Designing a nanobody against HypA

The target is HypA from an Archaeoglobi archaeon, a maturation factor that helps deliver nickel to hydrogenases.

Target sequence: MHEYSVAYQIYETLKNVISEREDVKRVRKVSLEIGELTMINPEQLEFCFRAIISDDELMSSAELEIEMKKAEVECGRCGRIDEPIMGIFICPKCGGTLKISGGRDLIIKSVDLEVES

Starting nanobody: QVQLVQSGGGLVQAGGSLRLSCAASVRLSDILGVGWYRQAPGKQRELVADINRSGRTNYADSGKGRFTISRDNAKNTVYLQMNRLKPEDTAVYYCHAVYMIDGFDDAWGQGTQVTVSS

Here is the predicted structure of the unmutated complex.
């Protein structure tokens, strides 16, 4: 996973969303939710985003806020598993198959704008 | 391909200072941002500081108030000044650049060891 490519895709998405408004002075904050199974390093993503937005008049001062979301891990026999799975998809209690949900998405949760009054 | 050549590491006593250098093979005006990271044995690589093309800086809490990132466009070099060093600053330090010459890409320096003795 190349964090700079992900940061660029986020930037382009935001540009498109913001271009539909006529009253935006600047972007103050972009809030992301990133699943742990995406394998995205949040510090590298933040750095790449700060670099990519540096010349954009509306976005150059934007802060990126990232919430990392865990996957939900469940064994059919043992129930919810709270232990780290470490790339192994076998239940540590019984050796059965684990069911994993969530944790695979990157979502732009909100964009905080400064607008003209 | 952009090349980043690091220098300036070494052994220093606690309370001392070091300046790390990251020299780029292209003009800094072609680089969108430069970040310094560190990685101690058995730990994940962590961002320490970065500077973007406009000159805006960002510092992680671990080095805030002690570390200063800067650049010298004439020398195509980015610096990390580290003051009041502590043993927990011991790590391999890496510079990382994001640039757009023929599309977006990045480069990493080779790493330099910083060791802070008590």
């Amino acid at each position: 996973m190349h964090e700079y490519s992900v940061a660029y895709q986020i930037y382009e998405t935001l540009k498109n969303v913001i271009s539909e408004r006529e009253d935006v002075k600047r972007v103050r904050k972009v809030s992301l939710e990133i699943g742990e199974l995406t394998m995205i390093n949040p510090e590298q993503l933040e750095f790449c985003f700060r670099a990519i937005i540096s010349d954009d008049e509306l976005m150059s001062s934007a802060e990126l806020e990232i919430e990392m979301k865990k996957a939900e891990v469940e064994c059919g026999r043992c129930g919810r598993i709270d232990e780290p799975i470490m790339g192994i998809f076998i239940c540590p209690k019984c050796g059965g198959t684990l069911k994993i949900s969530g944790g695979r998405d990157l979502i732009i949760k909100s964009v905080d704008l400064e607008v003209e009054s | 391909q952009v090349q980043l050549v690091q220098s300036g590491g070494g052994l220093v006593q606690a309370g001392g200072s070091l300046r790390l250098s990251c020299a780029a093979s292209v003009r800094l005006s072609d680089i969108l941002g430069v970040g310094w990271y560190r990685q101690a044995p058995g730990k994940q690589r962590e961002l320490v500081a970065d500077i973007n093309r406009s000159g805006r800086t960002n510092y992680a809490d671990s080095g805030k108030g002690r570390f200063t990132i800067s650049r010298d466009n004439a020398k195509n070099t980015v610096y990390l000044q580290m003051n009041r060093l502590k043993p927990e600053d011991t790590a391999v330090y890496y510079c990382h650049a994001v640039y757009m010459i023929d599309g977006f890409d990045d480069a990493w320096g080779q790493g330099t060891q910083v060791t802070v003795s008590s």

The site is mostly helical, with target Y4, Y8, F47, C48, A51 and I52 offering a largely nonpolar surface alongside polar E43, Q44, R50, S54 and loop residue D55. Numbering runs sequentially along each chain, not by an antibody scheme. All structures and effects here come from computation, and none has been checked by experiment. Each step edits the nanobody and is compared with the current lead, the best design so far, initially the starting one.

Step 1. What do D50S in CDR2 and D106E in CDR3 do together? Prediction: Binding is far weaker, with no reliable pose. Binder D50 packs on target F47 and forms a salt bridge with target R50, while binder D106 rests on target Y4. Serine cannot supply that charge, a plausible cost, though the edits are not separated.

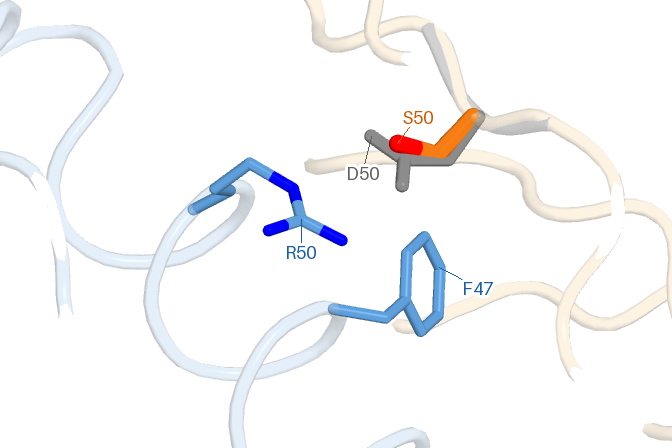
D50S overlaid on the earlier pose near target F47 and R50, with the old side chain gray, the new one orange and target residues blue. The close-ups each come from a single predicted structure, whose polar contacts are dashed; the text goes by what most predictions agree on, which may be fewer bonds.

Step 2. How does D106E fare with D30I in CDR1? Prediction: The pair is expected to hurt badly, and the model cannot place the nanobody confidently. Binder D30 has no steady target contact to lose, and glutamate keeps the charge beside target Y4, so the contacts offer no explanation.

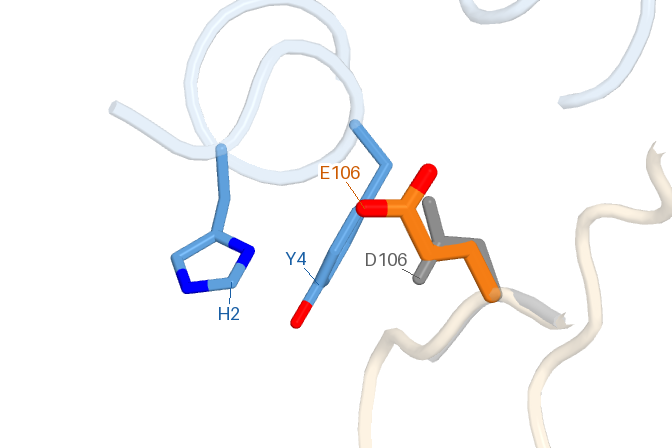
D106E overlaid on the earlier pose near target H2 and Y4.

Step 3. What follows from G33V in CDR1 with N58W in CDR2? Prediction: Affinity is much lower, and the pose is uncertain. Binder G33 grazes target F47 and A51, and binder N58 lies against target R50. Both edits add bulk, so either might crowd the interface.

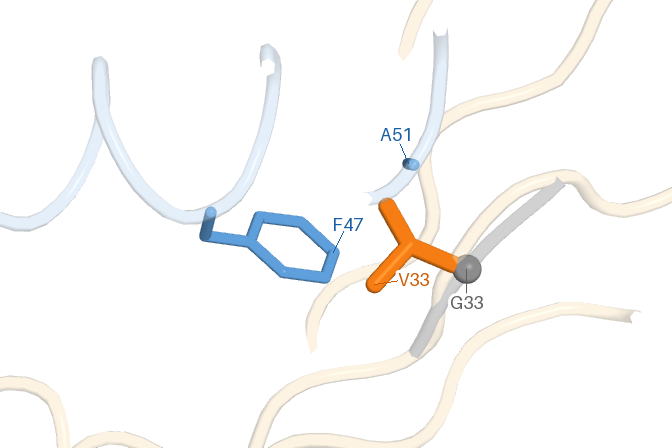
G33V overlaid on the earlier pose near target F47 and A51.

Step 4. What does N52L in CDR2 do? Prediction: Affinity is higher, and this becomes the current lead. The asparagine packs on target S54, whereas leucine packs on target A51, probably a better match of nonpolar surfaces. Binder V98 also reaches A51, and backbone hydrogen bonds form from binder R45 to target N41 and binder F104 to target Y4. Binder R56 loses target S60 and S61, and binder N58 eases off target R50.

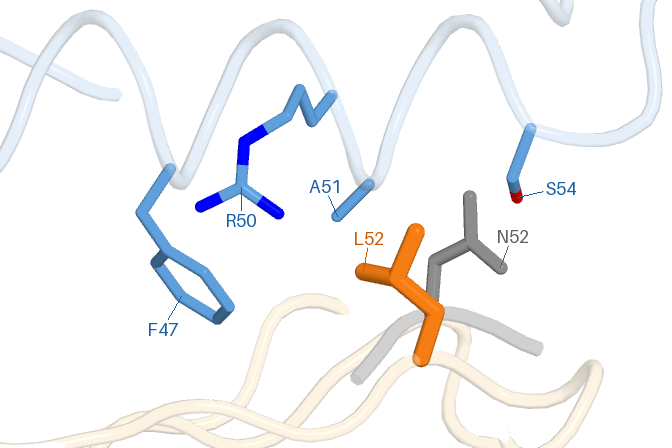
N52L with target F47, R50, A51 and S54.

Step 5. How does D106R in CDR3 fare? Prediction: It is very damaging, leaving no dependable pose. The aspartate packs on target Y4. Arginine is longer and oppositely charged, and either property may be unwelcome there.

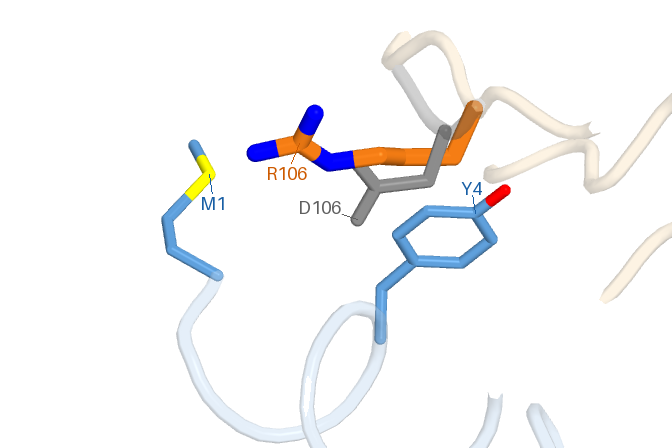
D106R with target M1 and Y4.

Step 6. What about L32V in CDR1 with R53Q in CDR2? Prediction: Together they sharply impair binding, and no clear pose emerges. Valine may fall short of target A51, which binder L32 covers, and neutral glutamine cannot keep the salt bridge from binder R53 to target D55. Either could be responsible.

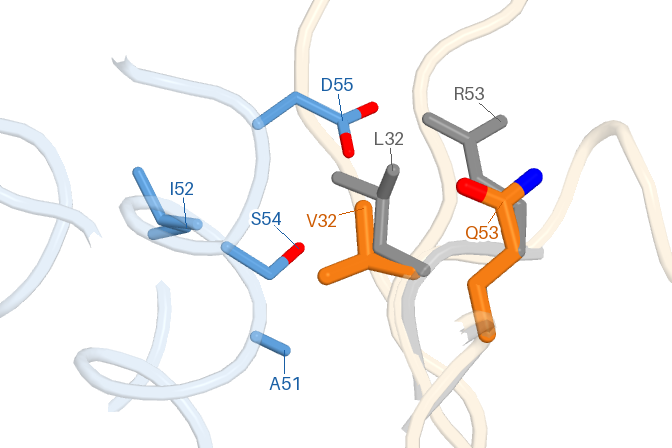
L32V and R53Q overlaid on the earlier pose near target A51, I52, S54 and D55.

Step 7. What is the effect of D105T in CDR3? Prediction: Binding is much weaker, with the nanobody's placement in doubt. Binder D105 makes a backbone hydrogen bond with target Y4. Threonine branches close to the main chain and may disturb the loop shape that supports this bond.

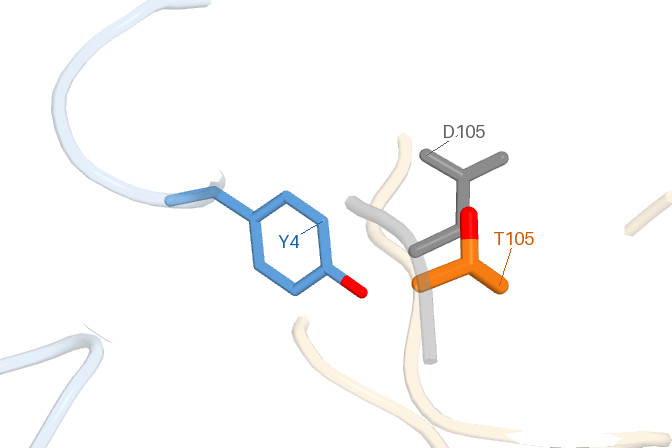
D105T with target Y4.

Step 8. How do L52M in CDR2 and D106S in CDR3 compare with the current lead? Prediction: Affinity is far lower. Methionine extends the leucine's contact with target A51 to F47 and R50, and serine still packs on target Y4, so the contacts do not explain the drop. Touching more of the target need not help.

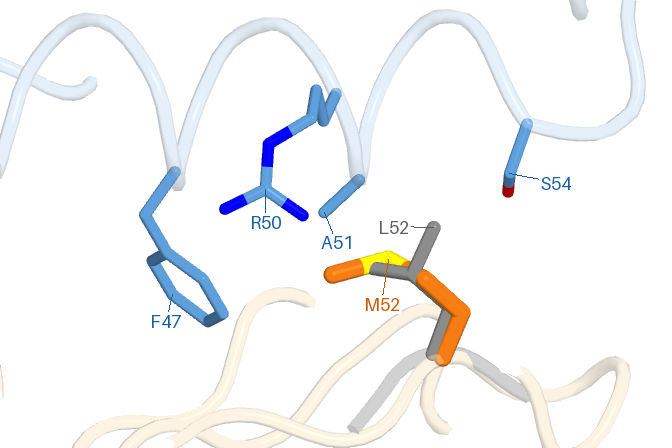
L52M with target F47, R50, A51 and S54.

Step 9. What happens with N58S in CDR2 and D106L in CDR3? Prediction: The combination is highly damaging and yields no trustworthy pose. Binder N58 only brushes target R50, so losing the acid beside target Y4 seems the likelier cause, although neither edit is tested alone.

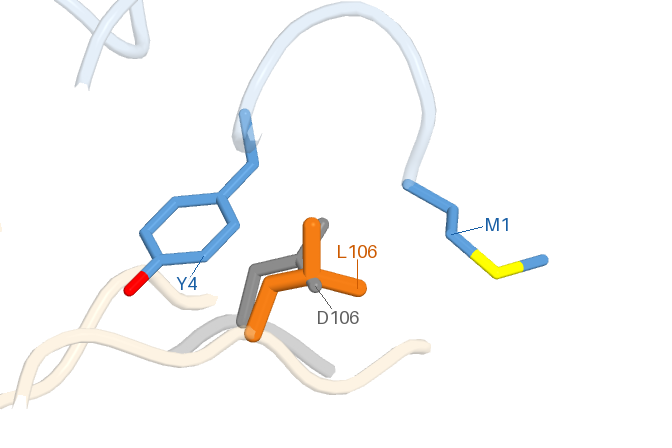
D106L with target M1 and Y4.

Step 10. What do G35R in CDR1 and H96L in CDR3 do? Prediction: They are expected to hurt greatly, and the pose is unresolved. Binder G35 skims target F47, and binder H96 packs on it. Arginine may not fit in a glycine's space, while leucine gives up the histidine ring.

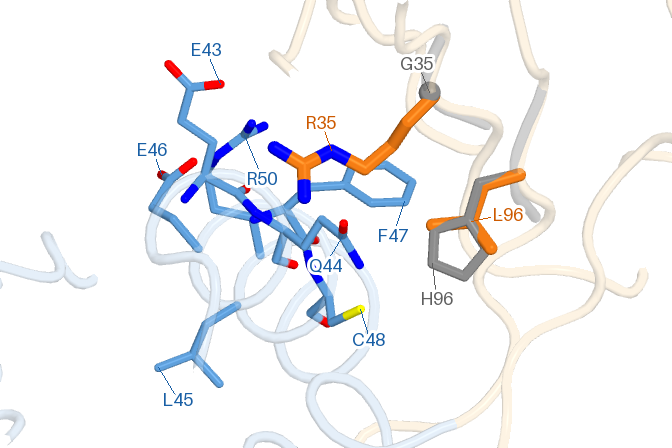
G35R and H96L overlaid on the earlier pose near target E43, Q44, F47 and R50.

Step 11. And H96I on its own? Prediction: Binding is far weaker, without a convincing pose. This isolates the binder position, suggesting that a flat, polar ring suits target F47 and its surroundings better than a branched aliphatic group.

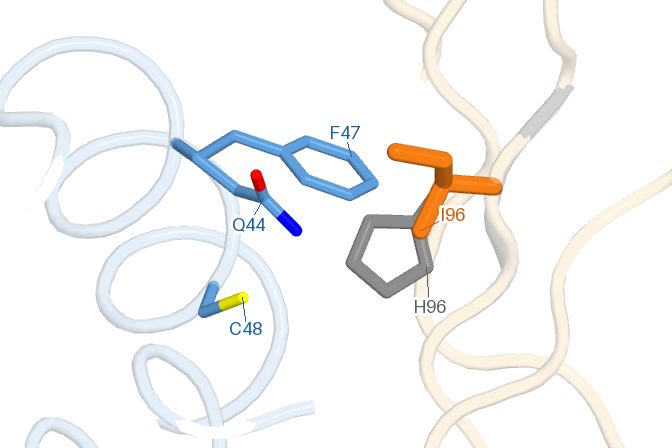
H96I with target Q44, F47 and C48.

Step 12. What comes of V98Y in CDR3? Prediction: The edit severely impairs binding, and the model settles on no pose. Binder V98 nestles among target Y4, F47, C48 and A51, a space probably too tight for tyrosine.

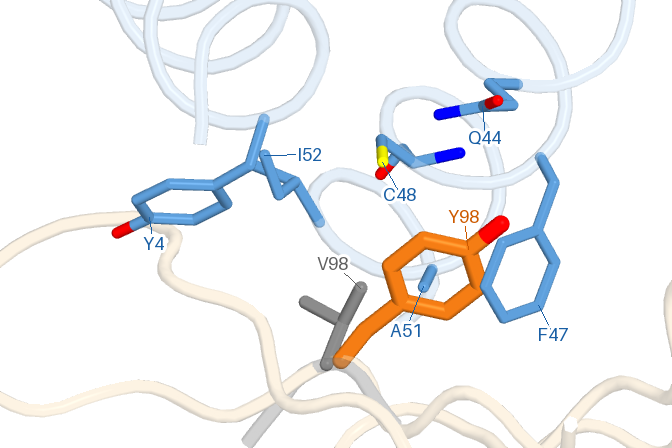
V98Y overlaid on the earlier pose near target Y4, F47, C48 and A51.

Step 13. How do D50G in CDR2 and F104L in CDR3 fare? Prediction: Affinity is much lower. Glycine loses the salt bridge to target R50 and hardly meets target F47. Leucine keeps target Y8 and I52 but drops the phenylalanine's contacts with Y4 and Y11. The binder framework also lets go of target N41 and E43, and new packing by binder L32, L47 and L52 apparently cannot compensate.

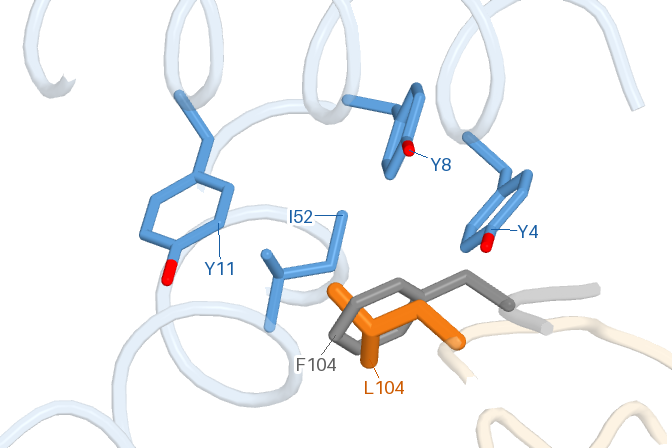
F104L with target Y4, Y8, Y11 and I52.

Step 14. What does D105A in CDR3 do? Prediction: It is tolerated, with affinity about unchanged, and is not carried forward. The backbone hydrogen bond with target Y4 persists, and binder R45 gains a hydrogen bond to target Q44. The acid thus seems dispensable here, and the threonine result may reflect shape.

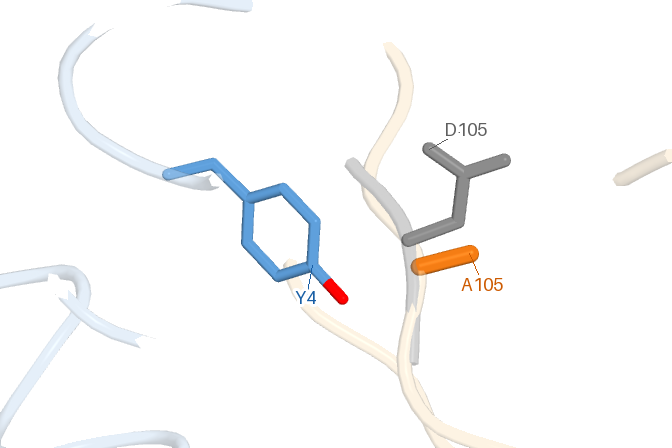
D105A with target Y4.

Step 15. What about L32S in CDR1 with D106Y in CDR3? Prediction: Binding is greatly weakened, and no firm pose is found. Small, polar serine is probably a poor substitute for leucine against target A51, and tyrosine trades the acid by target Y4 for a bulky ring. Their effects cannot be told apart.

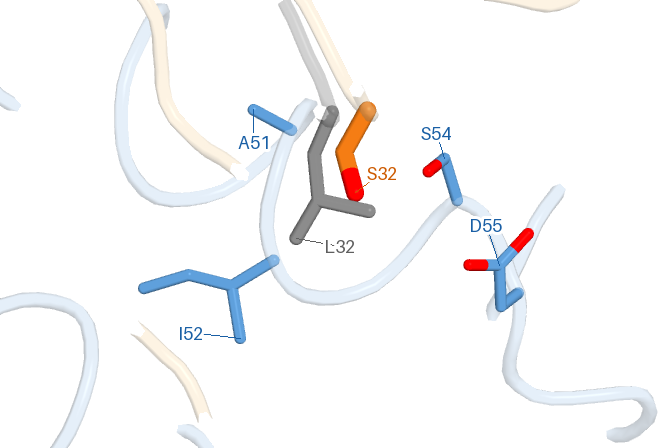
L32S with target A51, I52, S54 and D55.

Step 16. What results from L32F in CDR1 with D106S in CDR3? Prediction: This pair is strongly damaging, with an unreliable pose. Phenylalanine may be too large against target A51, but the serine beside target Y4 also appears in step 8 and could account for the loss.

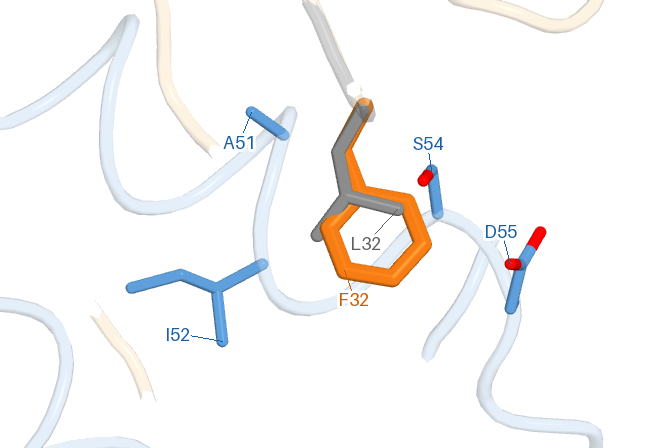
L32F overlaid on the earlier pose near target A51, I52, S54 and D55.

Step 17. What do G103E and D106E, both in CDR3, do? Prediction: They improve binding, and both enter the current lead. Binder position 103 has no steady target contact before or after, and E106 packs on target Y4 as the aspartate does, leaving the gain unexplained. D106E also appears in steps 1 and 2, so their losses may stem from its partner edits or the earlier background.

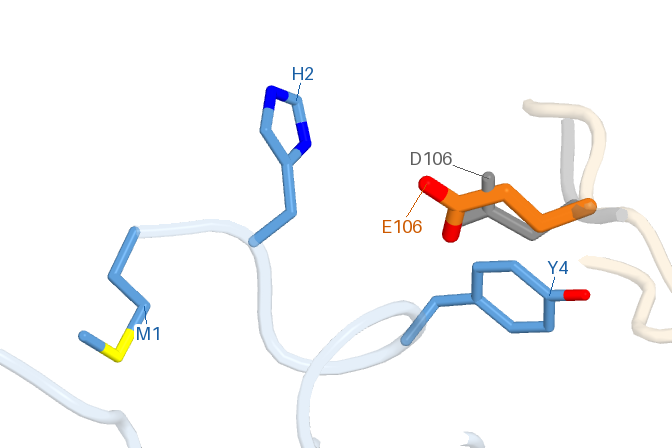
D106E with target M1, H2 and Y4.

Step 18. How does L32S in CDR1 fare with D105E in CDR3? Prediction: Affinity is far lower, and the pose is indeterminate. Losing the leucine on target A51 is a plausible cause, as in step 15, though glutamate could also upset the backbone hydrogen bond with target Y4.

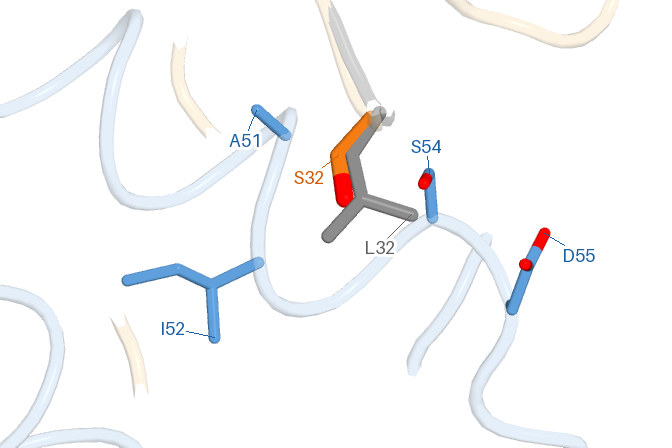
L32S with target A51, I52, S54 and D55.

Step 19. What follows from S54N in CDR2 with F104I in CDR3? Prediction: The pair is advantageous and is carried forward. Binder N54 lightly touches target S54, where the serine has no steady contact. Isoleucine keeps target Y4, Y8 and I52 but gives up Y11. Binder L32 gains target I52, binder L52 gains F47, and binder N58 regains R50, while the backbone bonds to target Y4 and N41 and the contact of binder V98 with A51 are lost. Better overall seating may explain the gain, but neither edit can be credited alone.

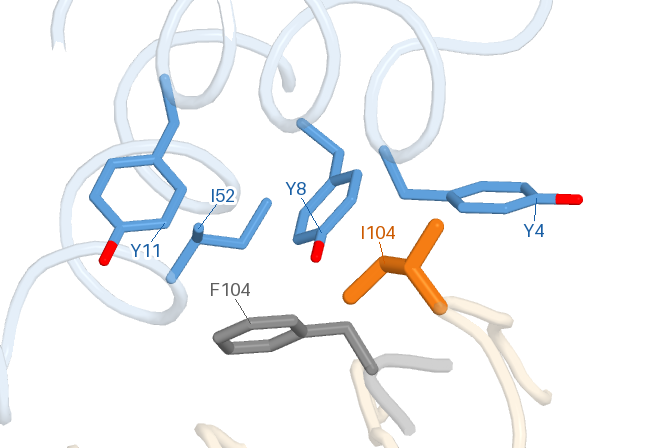
F104I with target Y4, Y8, Y11 and I52.

The best design carries N52L, G103E, D106E, S54N and F104I. Its predicted binding is far stronger than the starting nanobody's, and its interface is modelled with confidence.

Final nanobody: QVQLVQSGGGLVQAGGSLRLSCAASVRLSDILGVGWYRQAPGKQRELVADILRNGRTNYADSGKGRFTISRDNAKNTVYLQMNRLKPEDTAVYYCHAVYMIDEIDEAWGQGTQVTVSS

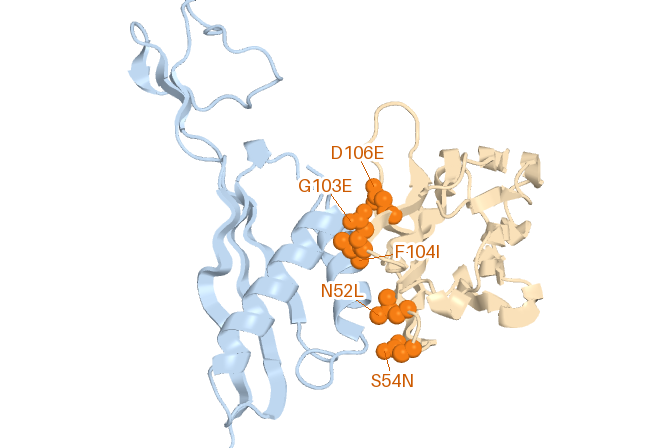
The final complex, with the target pale blue, the binder pale orange and side chains that differ from the start as orange spheres.

The predictions favor moderately sized nonpolar side chains over this target's helices: binder L32 on target A51 and I52, binder L52 on F47, R50 and A51, binder V98 on Y4, F47 and C48, and binder I104 on Y4, Y8 and I52. They also favor histidine at binder 96 against target F47 and an acid at binder 106 beside target Y4. Salt bridges from binder D50 to target R50 and binder R53 to target D55 appear worth keeping, as do the framework contacts with target E43 and Q44.

At the binder positions tested singly, the predictions argue against tyrosine at 98, isoleucine at 96, threonine at 105 and arginine at 106. Replacing binder L32, D50 or R53, or enlarging binder G33 or G35, also looks risky, though that evidence comes only from paired edits.